The target is the nitrogen fixation protein NifT: MKVMIRRNAAGELSAYVPKKDLEEPIVSQEKPEMWGGTVTLANGWQLVLPEMAEGTTLPITVDARKLAGSDD

The starting antibody Fv, with heavy and light chains each numbered sequentially: VH: EVQLVQSGAEVKKPGSSVKVSCKASGGTFSKSLISWVRQAPGQGLEWMGGIVPDLGIINYAQKFQGRVTITADESTSTAYMELSSLRSEDTAVYYCARENIYTLNGLDSWGQGTLVTVSS VL: NFMLTQPHSVSESPGKTVTISCTRSSGNIGDNYVYWYQQRPGSAPTTVIYRDDERPSGVPDRFSGSIDSSSNSASLTISGLKTEDEADYYCQSEDDTPGILVFGGGTKLTVL

Co-folded model of the target and the binder:
Amino acid sequence: MKVMIRRNAAGELSAYVPKKDLEEPIVSQEKPEMWGGTVTLANGWQLVLPEMAEGTTLPITVDARKLAGSDD
Amino acid sequence: EVQLVQSGAEVKKPGSSVKVSCKASGGTFSKSLISWVRQAPGQGLEWMGGIVPDLGIINYAQKFQGRVTITADESTSTAYMELSSLRSEDTAVYYCARENIYTLNGLDSWGQGTLVTVSS
Amino acid sequence: NFMLTQPHSVSESPGKTVTISCTRSSGNIGDNYVYWYQQRPGSAPTTVIYRDDERPSGVPDRFSGSIDSSSNSASLTISGLKTEDEADYYCQSEDDTPGILVFGGGTKLTVL
């Protein structure tokens, strides 16, 4: 799915899914820089983020695979 | 380049079980979703289940829940699919297929298929 | 728990264009990527379209994919048909439940 990784108004990392108009904070990360690993969102979703070049700046839209959580 | 090599054809009696293996050649199951997909003669592709070995995630199609067990051995880069309580309708070619879970290129590597014949 | 419905067969002449539809029975087709596979007799499937509309290396640009949200469907379009395009074609997408894959019923393409 298309997911925008950005900082929210509180300065927290978040994942925004434009097609669902859904934004959730990232509450845990497998890797410190998040890229090439899994992240867990506040709603319980787990996403696999692609590997990215070092120094990748936010916001950025990437293709992510959802491994856990439901749309409802 | 990952190549998937499956175990050979099997002939089984109704009520028995079959276990098909799928070995990654030229690489590992790292970063992989390994799916099992079957195709009955003259029929379409049917997804049975999949495993993400690195994350310990296993999912089954509802139709096969309770009859199928999918496992992986990372030390040998081999996935297994076991189907129990076999019926004649289970006669099919069984494929393993790999997706890299980071690139989202779909099932881009397929094994050669394993024919399982269930006959009395 | 959804189905992907494809026409059972389509046929067209060499040099013409064919479109194979893939209609999702429930949920939104646009929420999960659609993939297209080609299968020739006696062979394992191969990917011809990734992520709705992208082509793998080696797939001719006469193969294209598209999504139509209004009809809740995906389409594979093959222009400039060649006899070598005669094969079975499957769409595939993911359930709203993560990690559950679903294939369409398949379409036999005949090139006359």

Every structure and binding outcome here comes from prediction, and nothing has been measured.

The first mutant carries light Y33H, replacing a tyrosine that rests against target Met1 and Asp63 and hydrogen-bonds to the latter. It is a predicted loss against the reference, meaning the best design so far, here the start. The mutant cannot be placed confidently on NifT and is dropped. Histidine may be too short to reproduce the tyrosine's contacts.

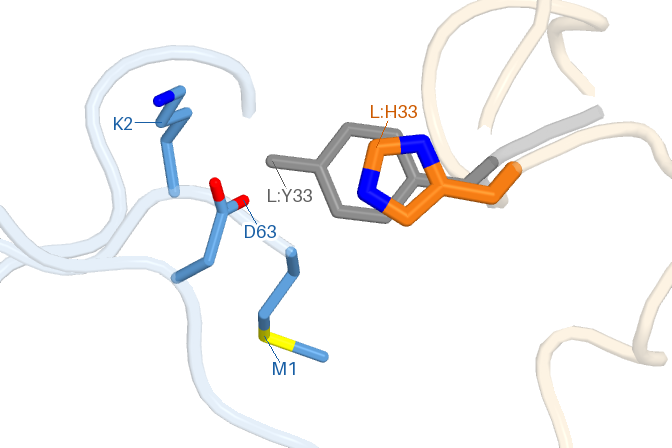
Light Y33H near target Met1, Lys2 and Asp63, with the old side chain gray, the new one orange and target residues blue. Throughout, dashed lines are the polar contacts of just the one model drawn; the description keeps to bonds found in a majority of the models.

Heavy Y102F removes the hydroxyl from a ring lying against target Gly36, Gly37 and Val48. Predicted binding is essentially unchanged, so the reference stays. Phenylalanine keeps Gly36 and Val48, while heavy Ile101 loses contact with target Arg65. The hydroxyl appears dispensable.

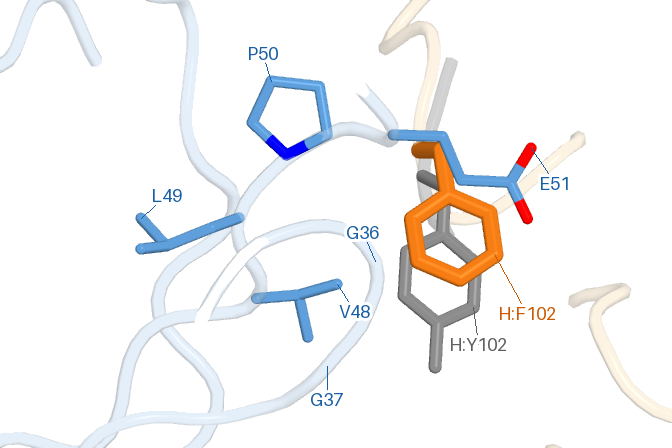
Heavy Y102F beside target Gly36, Gly37 and Val48.

Heavy E99T replaces a CDR-H3 glutamate that forms a salt bridge with target Arg65. A predicted loss follows, and the glutamate stays. No reliable complex emerges, but a short, neutral threonine presumably cannot replace the charge pairing.

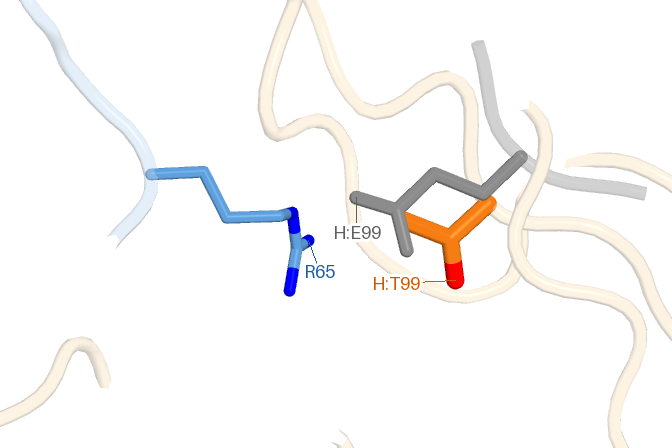
Heavy E99T with target Arg65.

Light G30S adds a side chain to a CDR-L1 position that makes a backbone hydrogen bond to target Lys19. The prediction holds level, and serine is not adopted. The bond survives, probably because it needs no particular side chain.

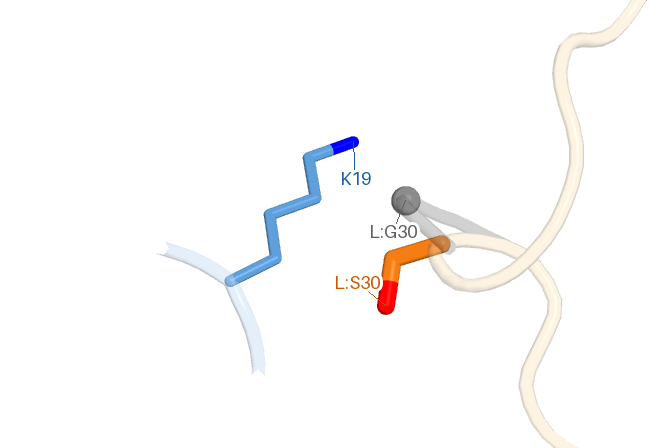
Light G30S next to target Lys19.

The next mutant pairs heavy L104T with light D96R. The leucine sits against target Asp63, Ala64 and Arg65, and the aspartate lies near the similarly charged target Asp71. Together they give a predicted loss and are discarded. Reversing a charge could relieve repulsion, while shrinking leucine could cost packing, but with an uncertain complex neither mutation can be singled out.

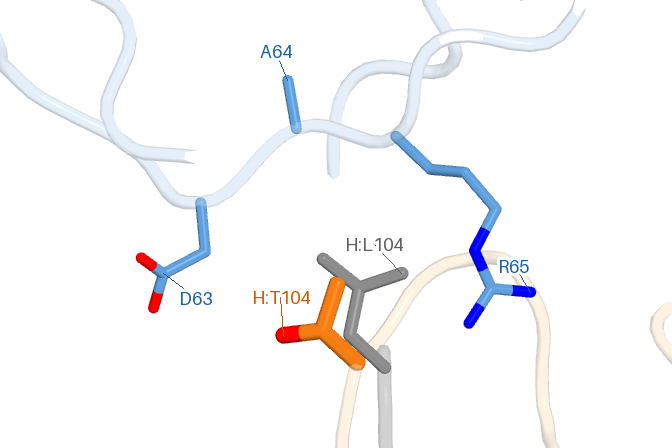
Heavy L104T alongside target Asp63, Ala64 and Arg65.

Heavy K31R and heavy Y102I alter the lysine paired with target Glu51 and the tyrosine covering target Gly36, Gly37 and Val48. Neither gain nor loss is predicted, leaving the reference in place. The arginine bridges to target Glu30 instead but approaches the target's own Lys31, so attraction and repulsion may offset each other. Isoleucine touches target Gly36, Val48 and Pro50.

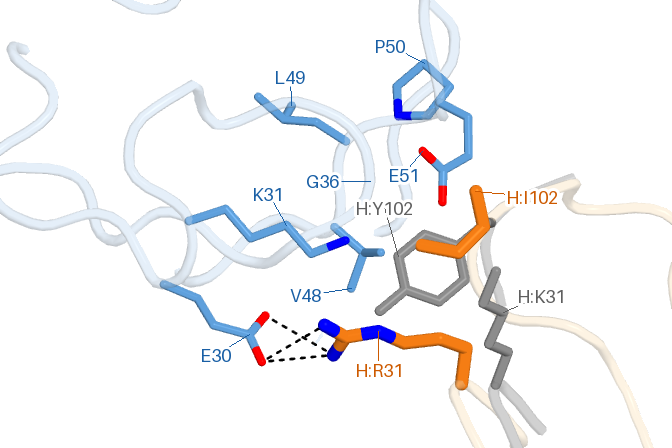
Heavy Y102I and K31R among target Glu30, Lys31, Gly36, Val48, Pro50 and Glu51.

Heavy Y102I now comes alone, removing the same ring from target Gly36, Gly37 and Val48. Again the prediction is about even, and the reference stands. Isoleucine trades Gly37 for Pro50, and heavy Ile101 no longer meets target Arg65. This patch apparently does not require an aromatic ring.

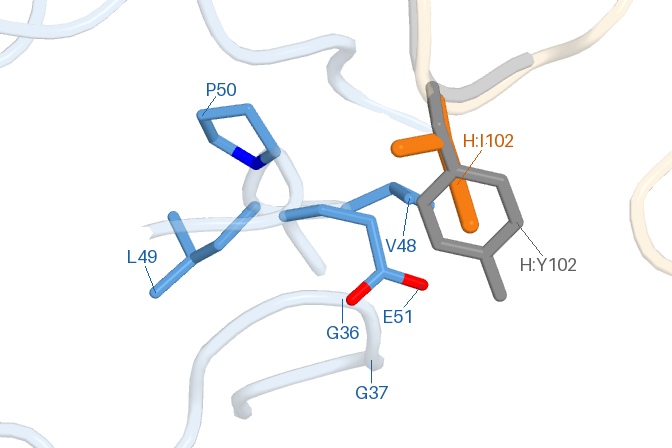
Heavy Y102I near target Gly36, Gly37, Val48 and Pro50.

Heavy Y102W enlarges the ring at that patch, while light D31T removes an aspartate salt-bridged to target Lys20. The pair is set aside as a predicted loss. Its placement on NifT is unresolved, and tryptophan's bulk, the missing charge or both could be responsible.

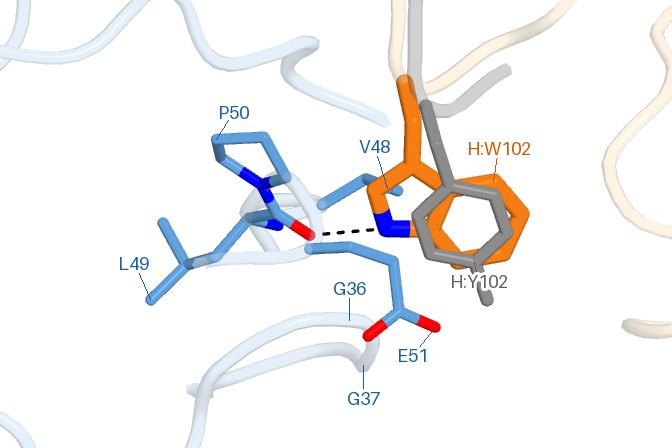
Heavy Y102W beside target Gly36, Gly37 and Val48.

Heavy L33F changes a CDR-H1 leucine that only grazes target Arg65. Predicted binding stays much the same, and leucine is retained. Phenylalanine does settle against the arginine, a reminder that added contact need not improve a design.

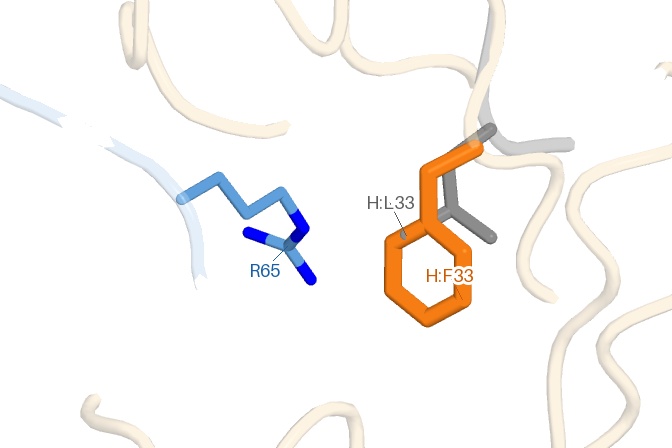
Heavy L33F with target Arg65.

Light D31Q and light E94P replace acids that form salt bridges with target Lys20 and Arg65, respectively. The outcome is a predicted loss, so both acids stay. There is no trustworthy bound structure to inspect. Lost charge pairing is a plausible cause, and proline may also distort CDR-L3, but the effects cannot be separated.

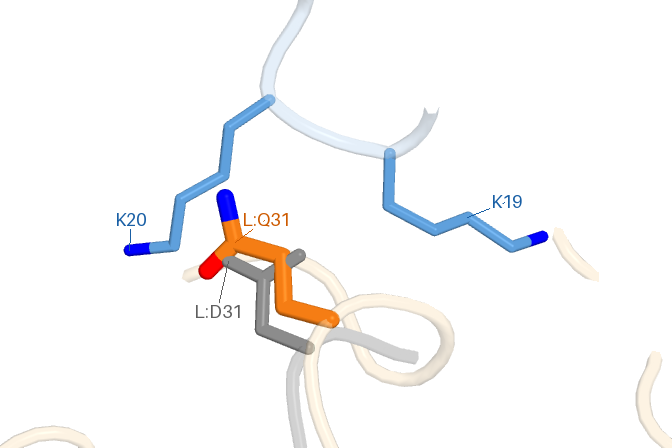
Light D31Q near target Lys19 and Lys20.

Light R51K swaps the CDR-L2 arginine paired with target Asp63 for another basic residue. The prediction shows no real change, and the reference keeps arginine. Lysine makes the same salt bridge, suggesting that either positive group serves.

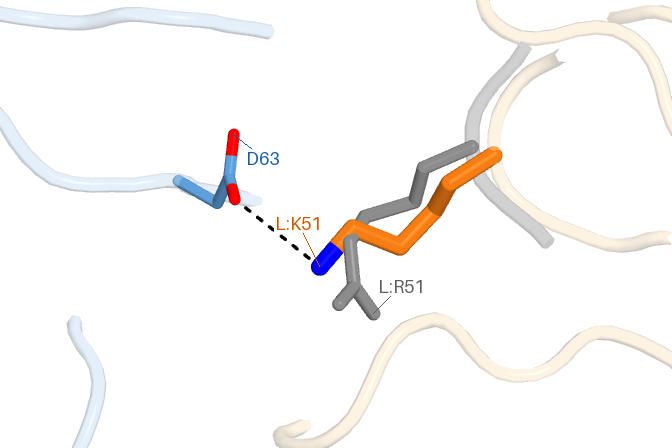
Light R51K next to target Asp63.

Heavy I101D puts an acid where isoleucine leans on target Val48 and Arg65. This brings a predicted loss and is not kept. The binding geometry is uncertain. Although aspartate might seem a natural partner for arginine, stripping water from a charge beside nonpolar Val48 is probably costly.

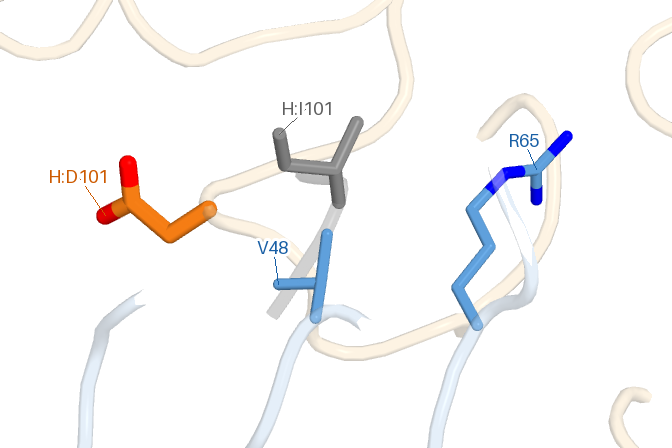
Heavy I101D, overlaid on the reference's pose, with target Val48 and Arg65.

Heavy L55Y changes a CDR-H2 leucine that contacts target Leu67. The predicted gain is large, and this mutant becomes the reference. Tyrosine keeps Leu67, extends across target Thr38 and Glu30, and hydrogen-bonds to Glu30. The likely advantage is that its ring preserves nonpolar packing while its hydroxyl reaches a polar partner unavailable to leucine.

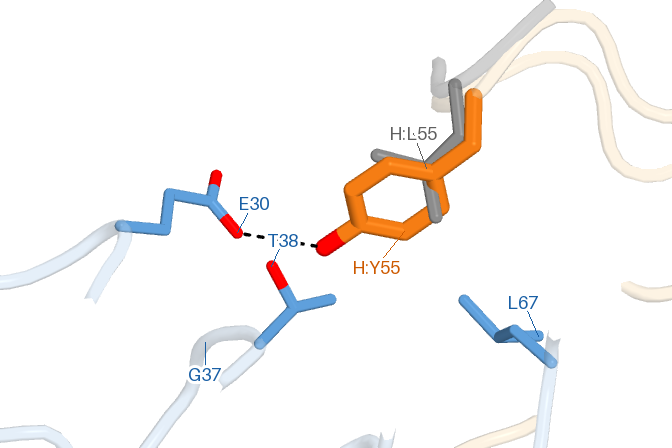
Heavy L55Y among target Glu30, Gly37, Thr38 and Leu67.

Heavy Y102L replaces a tyrosine that, in this reference, touches target Gly36 and Val48 and hydrogen-bonds to the Gly36 backbone. A predicted gain makes it the new reference. Leucine lies against target Gly36 and Glu51, and heavy Lys31 switches its salt bridge from Glu51 to Glu30. Since phenylalanine and isoleucine make little difference, leucine's shape may matter more than hydrophobicity alone, though those mutants lack heavy Tyr55.

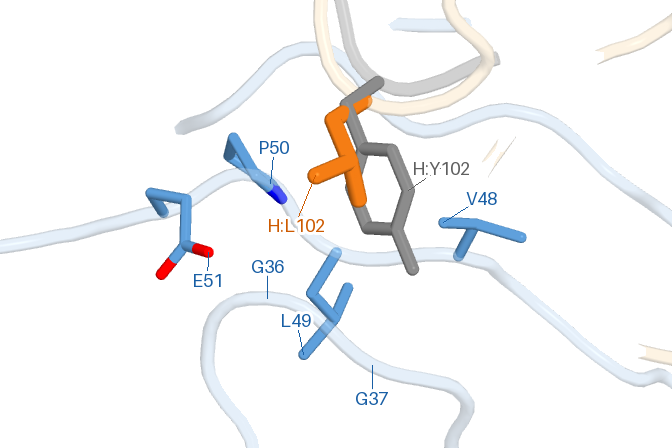
Heavy Y102L near target Gly36, Val48 and Glu51.

Heavy I101L and heavy L104Q come together. The isoleucine contacts target Val48 and Arg65, and the leucine contacts target Asp63, Ala64 and Arg65. The result is a predicted gain, and both enter the reference. Heavy Leu101 keeps only Arg65, while heavy Gln104 rests on Arg65 and hydrogen-bonds to the backbone of Asp63 and Ala64. An amide suits exposed backbone groups, which may explain the gain, but neither mutation is tested alone.

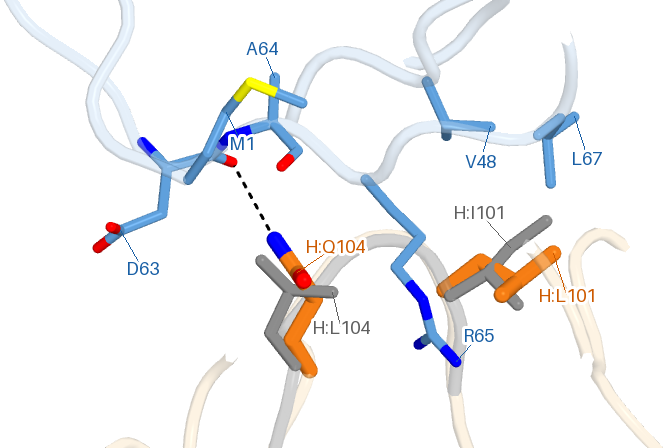
Heavy L104Q and I101L with target Val48, Asp63, Ala64 and Arg65.

Heavy E99I substitutes a nonpolar side chain for the glutamate bridging to target Arg65. It registers as a predicted loss and is dropped. Isoleucine hardly reaches the arginine, and heavy Gln104 gains packing against target Asp63 but loses its bond to Ala64. As with threonine here, the missing negative charge is the likeliest cause.

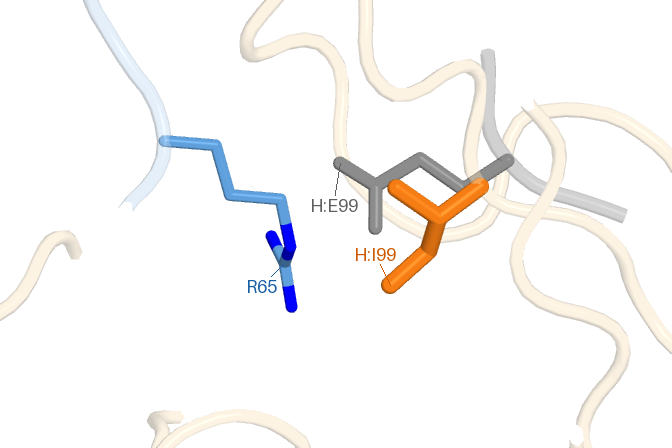
Heavy E99I beside target Arg65.

Heavy K31Y replaces the lysine now paired with target Glu30, and light Y33K replaces the tyrosine that covers target Met1 and Asp63 and hydrogen-bonds to Asp63. The predicted loss is large, and neither is kept. Heavy Tyr31 hydrogen-bonds to Glu30 and touches it and Gly37, while light Lys33 bridges to Asp63 but sits near positively charged target Lys2. Elsewhere, heavy Tyr55 exchanges packing on Glu30 for a hydrogen bond to Thr38, light Asp31 gains a bridge to Lys19, and heavy Gln104 loses its Ala64 bond. Repulsion and lost ring packing at light position 33 may outweigh the additions, although the heavy mutation could share the blame.

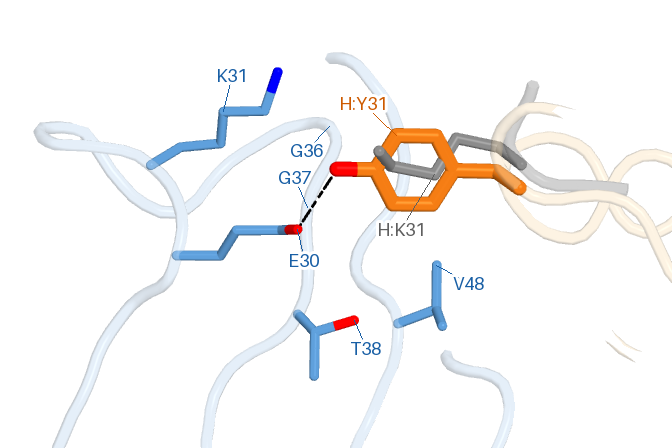
Heavy K31Y among target Glu30, Lys31, Gly37 and Thr38.

Heavy Q104R changes the glutamine that touches target Arg65 and bonds to the backbone of Asp63 and Ala64. With a predicted loss, it leaves the reference unchanged. The new arginine forms a salt bridge with Asp63 and keeps the Ala64 bond and Arg65 contact, but gives up the Asp63 backbone bond. That, along with two positive charges side by side, probably costs more than the bridge returns.

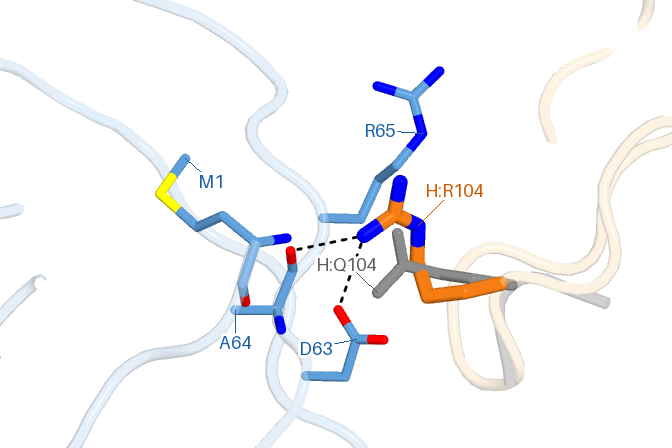
Heavy Q104R alongside target Met1, Asp63, Ala64 and Arg65.

The best design carries heavy L55Y, I101L, Y102L and L104Q, a large predicted gain over the start: VH: EVQLVQSGAEVKKPGSSVKVSCKASGGTFSKSLISWVRQAPGQGLEWMGGIVPDYGIINYAQKFQGRVTITADESTSTAYMELSSLRSEDTAVYYCARENLLTQNGLDSWGQGTLVTVSS VL: NFMLTQPHSVSESPGKTVTISCTRSSGNIGDNYVYWYQQRPGSAPTTVIYRDDERPSGVPDRFSGSIDSSSNSASLTISGLKTEDEADYYCQSEDDTPGILVFGGGTKLTVL

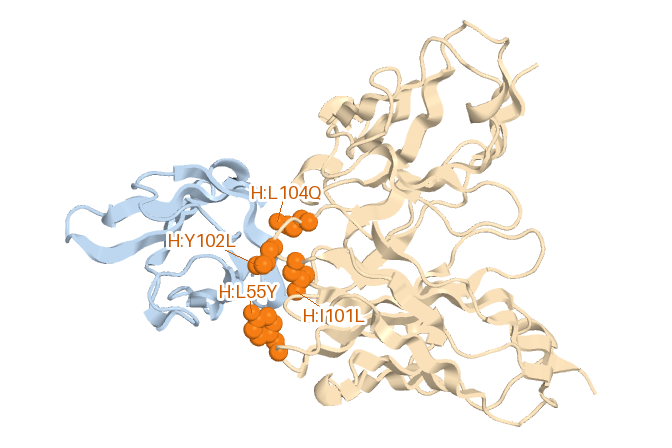
The whole final complex, with NifT pale blue, the antibody pale orange and side chains that differ from the start as orange spheres.

The predictions favor a binder that surrounds target Asp63 to Arg65 with complementary groups. Acids at heavy 99 and light 94 pair with Arg65, while tyrosine at light 33 and either arginine or lysine at light 51 meet Asp63. A neutral glutamine at heavy 104 bonds to the backbone there and is favored together with leucine at heavy 101. The clearest single preference is tyrosine at heavy 55, spanning target Glu30, Thr38 and Leu67. Alongside it, leucine is preferred at heavy 102, against target Gly36 and Glu51, with heavy Lys31 pairing with Glu30.

The predictions argue against removing the acid at heavy 99, putting an acid at heavy 101 or arginine at heavy 104, and replacing light Tyr33. Keeping light Asp31 and Glu94 also looks prudent, though that evidence comes only from double mutants.